# Nanobody variants against a bacterial NIPSNAP domain-containing protein

The target is a bacterial NIPSNAP domain-containing protein: MRDGIFLFLRAMQTLRMIIEMRTYKIKPGLRAEFLEIFESRSVPEHQKIGMKILGPFLSVEDAGTFFFMRAFPDLESRDPLKAQFYEGKLWKEELEQKLMPMIEKYDVVVVEADEDLGRWR

The starting nanobody, numbered sequentially along its chain, is: EVKLVESGGGLVQPGGSLRLSCAASGFSVSSWLMGWYRQTPGKQRDLVADIKFSGTTNYGDSVKGRFTISRDNTKNTVYLQMNSLKPEDTAVYYCARGDESIPNRVNYWGQGTQVTVSS

This is the structural model for those sequences.
Amino acid sequence: MRDGIFLFLRAMQTLRMIIEMRTYKIKPGLRAEFLEIFESRSVPEHQKIGMKILGPFLSVEDAGTFFFMRAFPDLESRDPLKAQFYEGKLWKEELEQKLMPMIEKYDVVVVEADEDLGRWR
Amino acid sequence: EVKLVESGGGLVQPGGSLRLSCAASGFSVSSWLMGWYRQTPGKQRDLVADIKFSGTTNYGDSVKGRFTISRDNTKNTVYLQMNSLKPEDTAVYYCARGDESIPNRVNYWGQGTQVTVSS
Repeated sequence: MRDGIFLFLRAMQTLRMIIEMRTYKIKPGLRAEFLEIFESRSVPEHQKIGMKILGPFLSVEDAGTFFFMRAFPDLESRDPLKAQFYEGKLWKEELEQKLMPMIEKYDVVVVEADEDLGRWR
Repeated sequence: EVKLVESGGGLVQPGGSLRLSCAASGFSVSSWLMGWYRQTPGKQRDLVADIKFSGTTNYGDSVKGRFTISRDNTKNTVYLQMNSLKPEDTAVYYCARGDESIPNRVNYWGQGTQVTVSS
């Protein structure tokens, strides 16, 4: 029983993650430029810090809209991992001033989900 | 180390004004949801006002039109201008760094500053 409970608890930990389901509306004409910077600069920095990314997924009905997911090991890790990115040199010195002016709006839903949702980057 | 230090509380007559300040260190206030909460003895901390990193503000219903949240990114400070104060505004006011995506989830609190509105 003790070994089964331990394996069950470890399996629950590896099956669960916290995911930000993020929808962005980018200002007219700028989605491709935004995504170039997102893919080449933002995503690799997220990976180095330990935040997993799935996407981007492009809206077929709205040329300015895309979606992506950002995953965390648990709810408590979200603040410190996001702090490593948003208080980091890349964000403060480059990405904020490039990316934020292109964003018209964004929405985030935070969910708990299994790790096997797809190919995490 | 994240720190939030409130100041500007005190005793004021009804109808008066106070400006609260929250000096932040260890992070940039411009990159986070910053807010003010208040608490009376025996009750939960209630949201008074917050400001998203986009600059969008939100206010509790009882303070709309009387209170204004703002920030000065060069001083790394968040303010709460409180006008037309009423006795029911008496509380300890806390600065907070919260979570934009989970309502009322606060990750860091200041120690609080007392505001007392009485004749």

All structures and binding effects here are computed rather than measured.

## 1. S101G

The predicted verdict on S101G is beneficial, and this variant replaces the starting design as the reference. In CDR3, S101 rests against target V108, whereas glycine only grazes target R78, V108 and V110. The gain may come from backbone freedom, since glycine allows loop shapes that other residues resist.

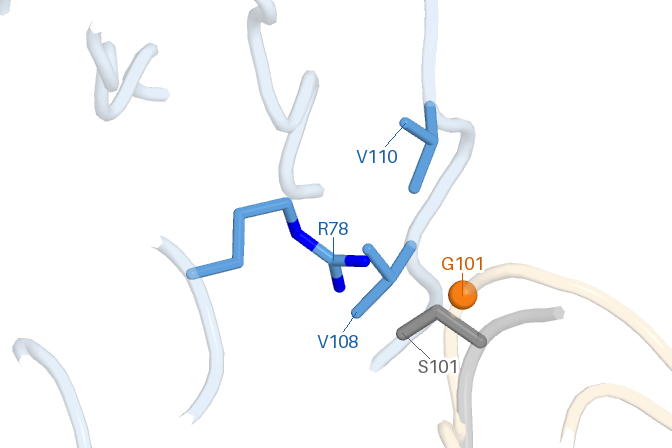
S101G with target R78, V108 and V110, showing the old side chain in gray, the new in orange and target residues in blue. Only one of the repeated predictions is pictured each time, with dashes for its possible hydrogen bonds; only those that persist from model to model count as bonds in the text.

## 2. G101Y

Of the reference and the G101Y variant, the better predicted binder is the reference. Tyrosine adds packing against target V108 and V110, but binder S31 loses its hydrogen bond to target W91, and binder F53 and E100 stop packing against target Y106. Accommodating the ring seems to unsettle all three loops.

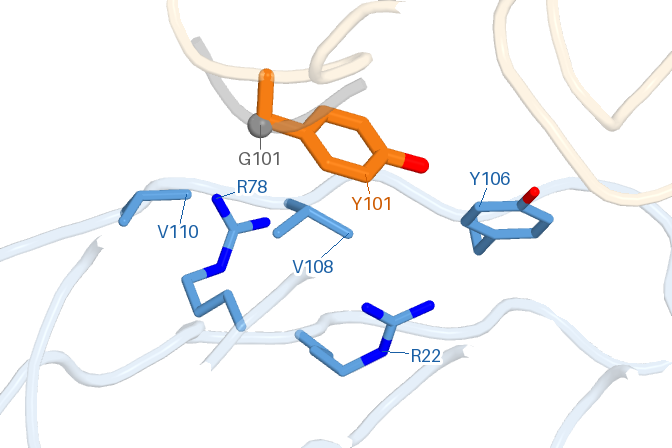
G101Y with target R22, R78, Y106, V108 and V110.

## 3. S28Y

Against the reference, the S28Y variant's predicted binding is far worse. In CDR1, the backbone of S28 hydrogen-bonds to target E87. With tyrosine, the nanobody docks differently and the ring lies against target L75 and V110, which suggests that the original arrangement cannot accommodate it.

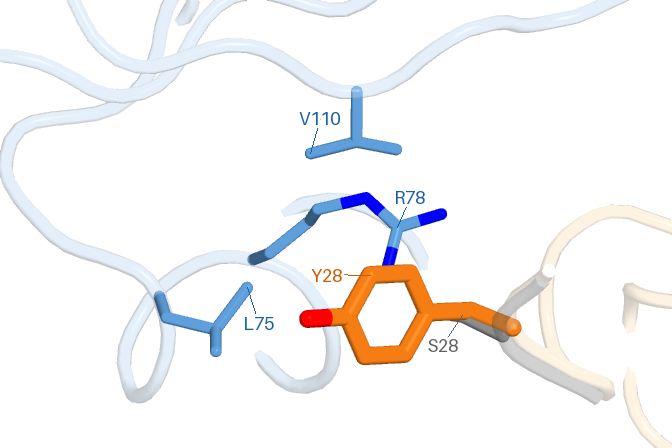
S28Y with target L75, R78 and V110, the old binder superimposed on the new pose.

## 4. S28I

With S28I, computed affinity falls far below the reference. No reliable docking emerges, so the fate of the backbone bond to target E87 is unknown. Both an aromatic and a branched side chain fare badly, suggesting that this position needs something small or polar.

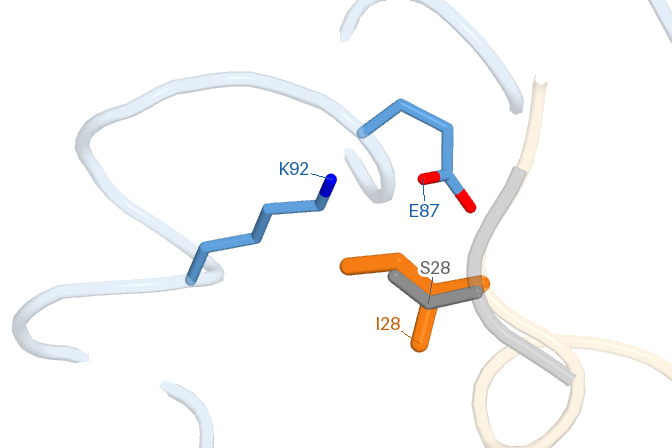
S28I superimposed on the earlier pose, with target E87 and K92.

## 5. R97T

The R97T variant is expected to bind far less strongly. R97, at the base of CDR3, forms a salt bridge with D79 on a target helix. Threonine is short and uncharged, and the variant cannot be placed with confidence, so the charge pair may be an anchor.

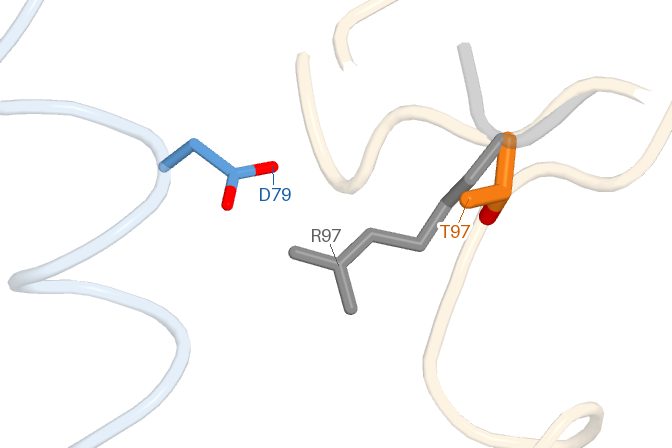
R97T superimposed on the earlier pose, with target D79.

## 6. S31G

The computed verdict on S31G is detrimental. S31 in CDR1 hydrogen-bonds to target W91, while glycine keeps no lasting contact. Removing the hydroxyl plausibly costs that bond and may also loosen the loop.

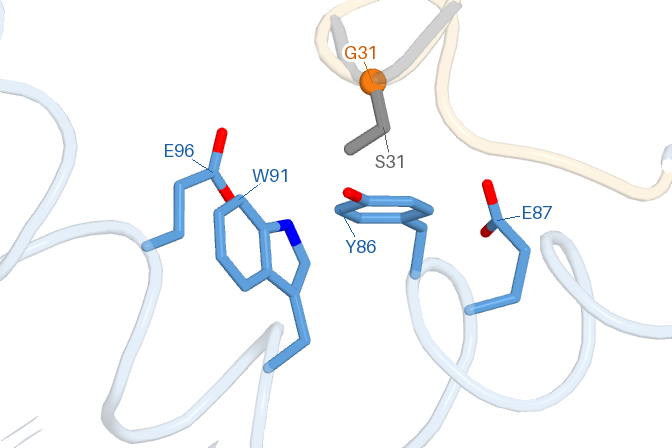
S31G with target Y86, E87, W91 and E96.

## 7. F53R

Between the reference and F53R, the predictions favor the variant, which becomes the new reference. In CDR2, F53 lies against target M100 and Y106. Arginine hydrogen-bonds to target Y24, Y86 and Y106, packs against the latter two, and bonds to Y106 through its own backbone as well. Binder K52 also gains a salt bridge to target D107.

A long side chain with a polar tip suits clustered tyrosines because it can engage both rings and hydroxyls. That apparently outweighs the nearby positive charge of target R22.

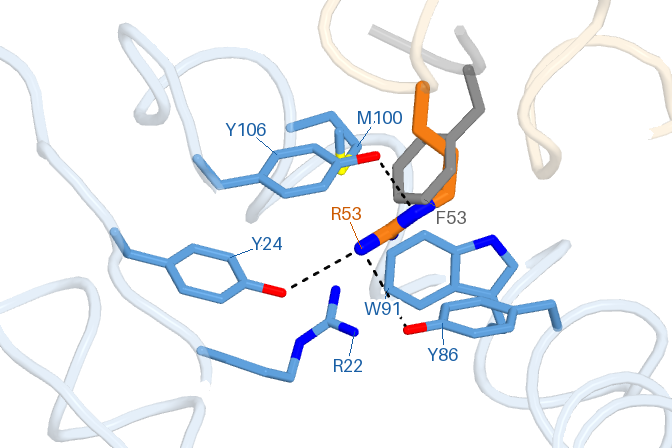
F53R with target R22, Y24, Y86, W91, M100 and Y106.

## 8. G101V

Compared with the new reference, G101V has far worse modelled binding. Glycine skims target V108, V109 and V110, and valine presses against V108 and V110. Meanwhile, binder K52 loses its bonds to the target's Y106 backbone and D107, and binder R53 loses target Y24. As with tyrosine, more local packing brings no benefit, perhaps because the loop needs a shape that glycine adopts most easily.

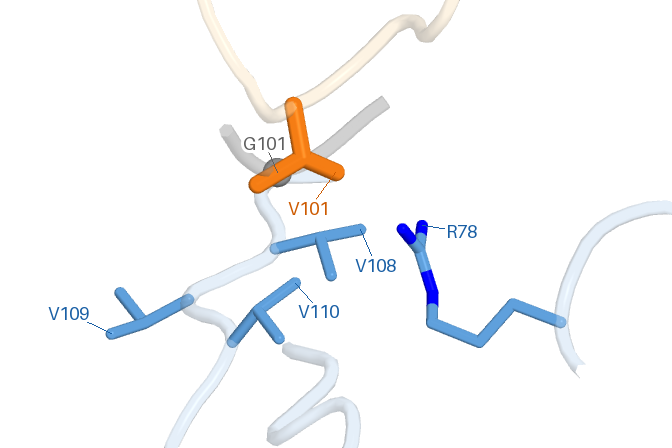
G101V with target R78, V108, V109 and V110.

## 9. Y108R

Y108R sharply lowers predicted affinity relative to the reference. This CDR3 tyrosine only brushes target D79, and arginine finds no stable partner. Hydrogen bonds from binder R53 to target Y24 and from the binder's E100 backbone to target R78 disappear. The tyrosine may act indirectly by supporting the shape of CDR3.

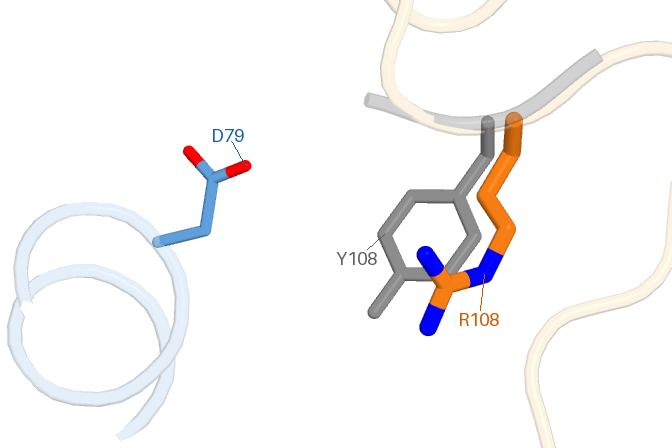
Y108R with target D79.

## 10. S30K

The S30K variant is predicted to bind less strongly. S30 in CDR1 hydrogen-bonds to target E96, while lysine lies against that glutamate without forming a salt bridge. Binder R53 also loses its bond to target Y24 and its backbone bond to target Y106. A short, well-placed hydrogen-bond donor seems more useful here than an opposite charge.

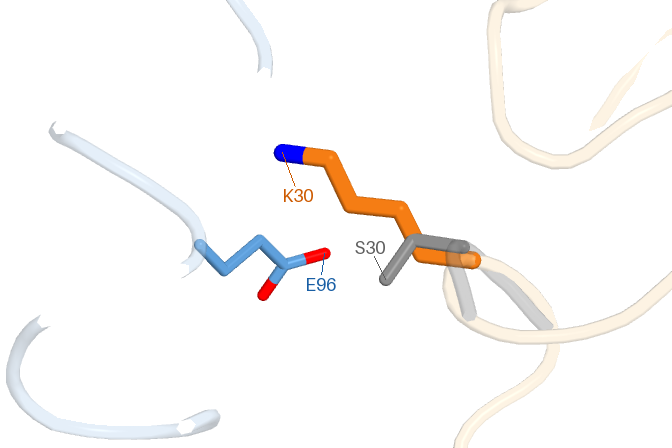
S30K with target E96.

## 11. S31Y

S31Y comes out as detrimental in the predictions. Tyrosine trades the hydrogen bond to target W91 for packing against target Y86, W91, K92 and E96. Binder S28 gains a hydrogen bond to target E87, and binder R53 gains contact with target M100. However, binder S30 loses its bond to target E96, and binder K52 loses its bonds to target Y106 and D107. The broader contact apparently does not repay the rearrangement.

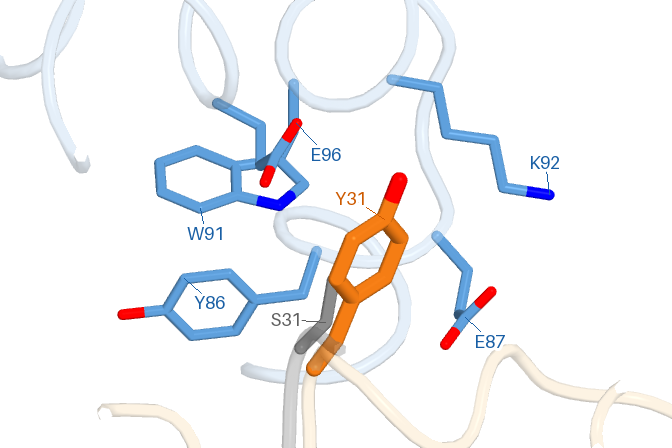
S31Y with target Y86, E87, W91, K92 and E96.

## 12. S54I

Of the reference and S54I, neither is the clearly better predicted binder, so serine stays. S54 in CDR2 sits against target Y106, and isoleucine also reaches target K105. Binder K52 loses its bonds to target Y106 and D107, and binder R53 loses target Y24. Either the added packing offsets these losses or those bonds contribute little.

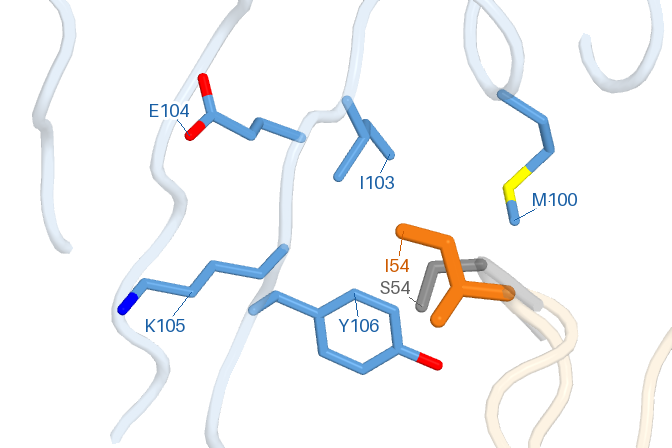
S54I with target M100, I103, E104, K105 and Y106.

## 13. S30Y

Set against the reference, S30Y has worse computed binding. The hydrogen bond to target E96 gives way to a glancing contact, and binder S31 and R53 lose their bonds to target W91 and Y24, respectively. Like lysine, tyrosine may be too long to reproduce serine's geometry.

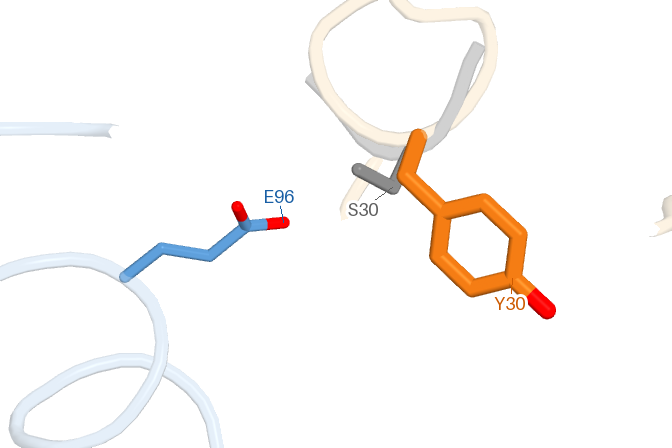
S30Y with target E96.

## 14. E100I

With E100I, modelled affinity drops steeply from the reference. E100 in CDR3 packs against and hydrogen-bonds to target Y106, while its backbone bonds to target R78. Isoleucine's side chain cannot hydrogen-bond, which may explain the loss, but the variant yields no dependable pose to check this against.

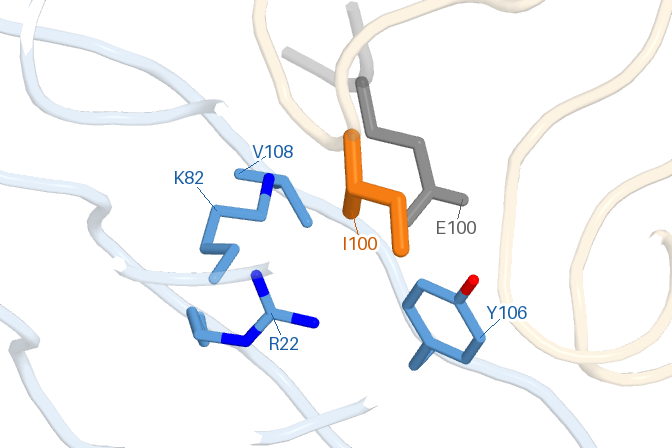
E100I superimposed on the earlier pose, with target R22, K82, Y106 and V108.

## 15. K52A

The K52A variant is expected to bind about as strongly as the reference and is not carried forward. K52 in CDR2 lies against target Y106, hydrogen-bonds to its backbone and forms a salt bridge with target D107. Alanine keeps only a faint contact with Y106. Lysine's bonds therefore seem to bring little net benefit, perhaps because they barely repay displacing water.

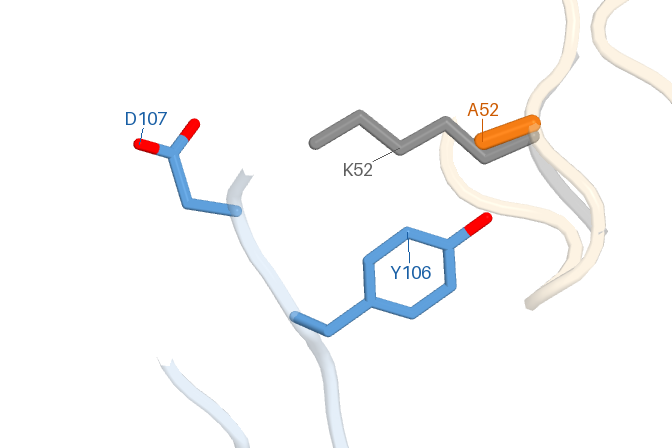
K52A with target Y106 and D107.

## 16. I102W

The predicted verdict on I102W is strongly detrimental. I102 in CDR3 nestles against target L75 and V110. Tryptophan exchanges that packing for a backbone-to-backbone hydrogen bond with target V108, and binder R53 loses target Y24. This hydrophobic patch probably fits a compact aliphatic group better than a broad ring.

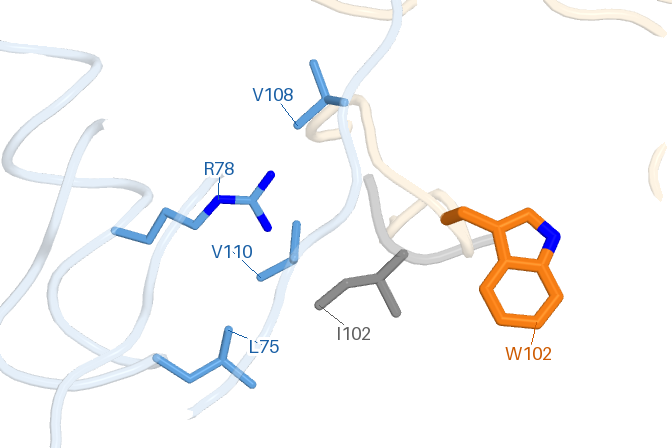
I102W with target L75, R78, V108 and V110.

## 17. K52D

Of the reference and K52D, the better predicted binder is the variant, and the swap is kept. Aspartate still packs against target Y106 but gives up the bond to its backbone and the salt bridge to target D107. Binder S31 gains packing against target Y86. These contacts do not clearly explain the improvement.

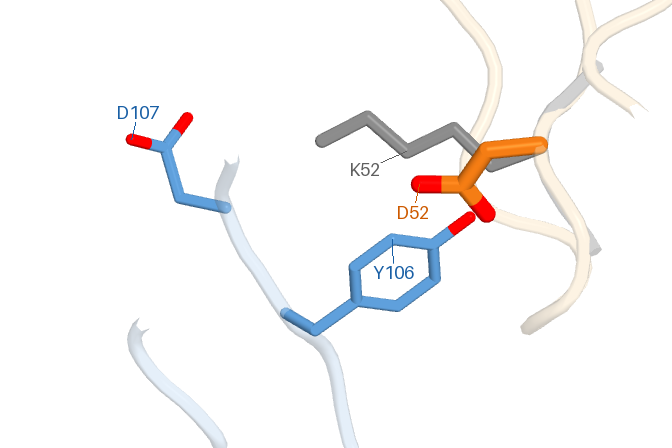
K52D with target Y106 and D107.

## The resulting design

The best design is S101G+F53R+K52D, which has a confidently modelled interface and is predicted to bind far better than the start: EVKLVESGGGLVQPGGSLRLSCAASGFSVSSWLMGWYRQTPGKQRDLVADIDRSGTTNYGDSVKGRFTISRDNTKNTVYLQMNSLKPEDTAVYYCARGDEGIPNRVNYWGQGTQVTVSS

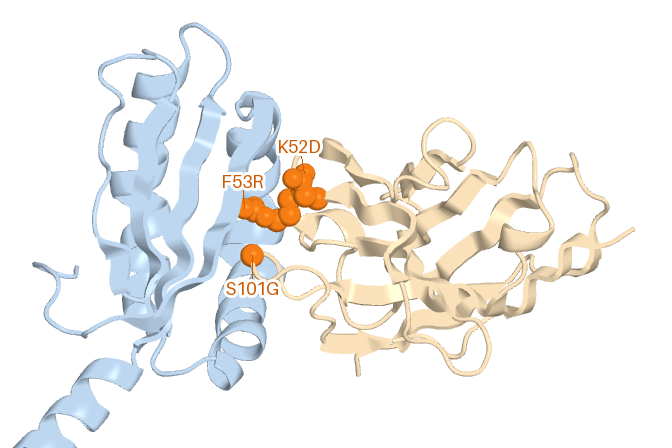
The final complex, with the target in pale blue, the binder in pale orange and the side chains changed by S101G+F53R+K52D as orange spheres.

## What the target wants

Along the target's helices, the predictions favor precisely placed polar contacts. Binder serines 28, 30 and 31 hydrogen-bond to target E87, E96 and W91, respectively, and binder R97 pairs with target D79. Binder F27, W32, D99 and N107 also contact these helices, though no swap tests them.

Around target Y24, Y86 and Y106, they favor side chains that both pack and hydrogen-bond, namely binder R53 and E100. Aspartate is preferred to lysine at binder position 52, while position 54 tolerates serine or isoleucine. Beside the target strand, they favor binder G101, whose backbone bonds to that of target V110 in the final design, followed by the compact hydrophobic I102. Binder Y108 is worth keeping despite its slight contact.

The predictions argue against bulky residues at binder positions 28, 30 and 31, glycine at 31, any of the tested side chains at 101, tryptophan at 102, and the uncharged swaps R97T and E100I.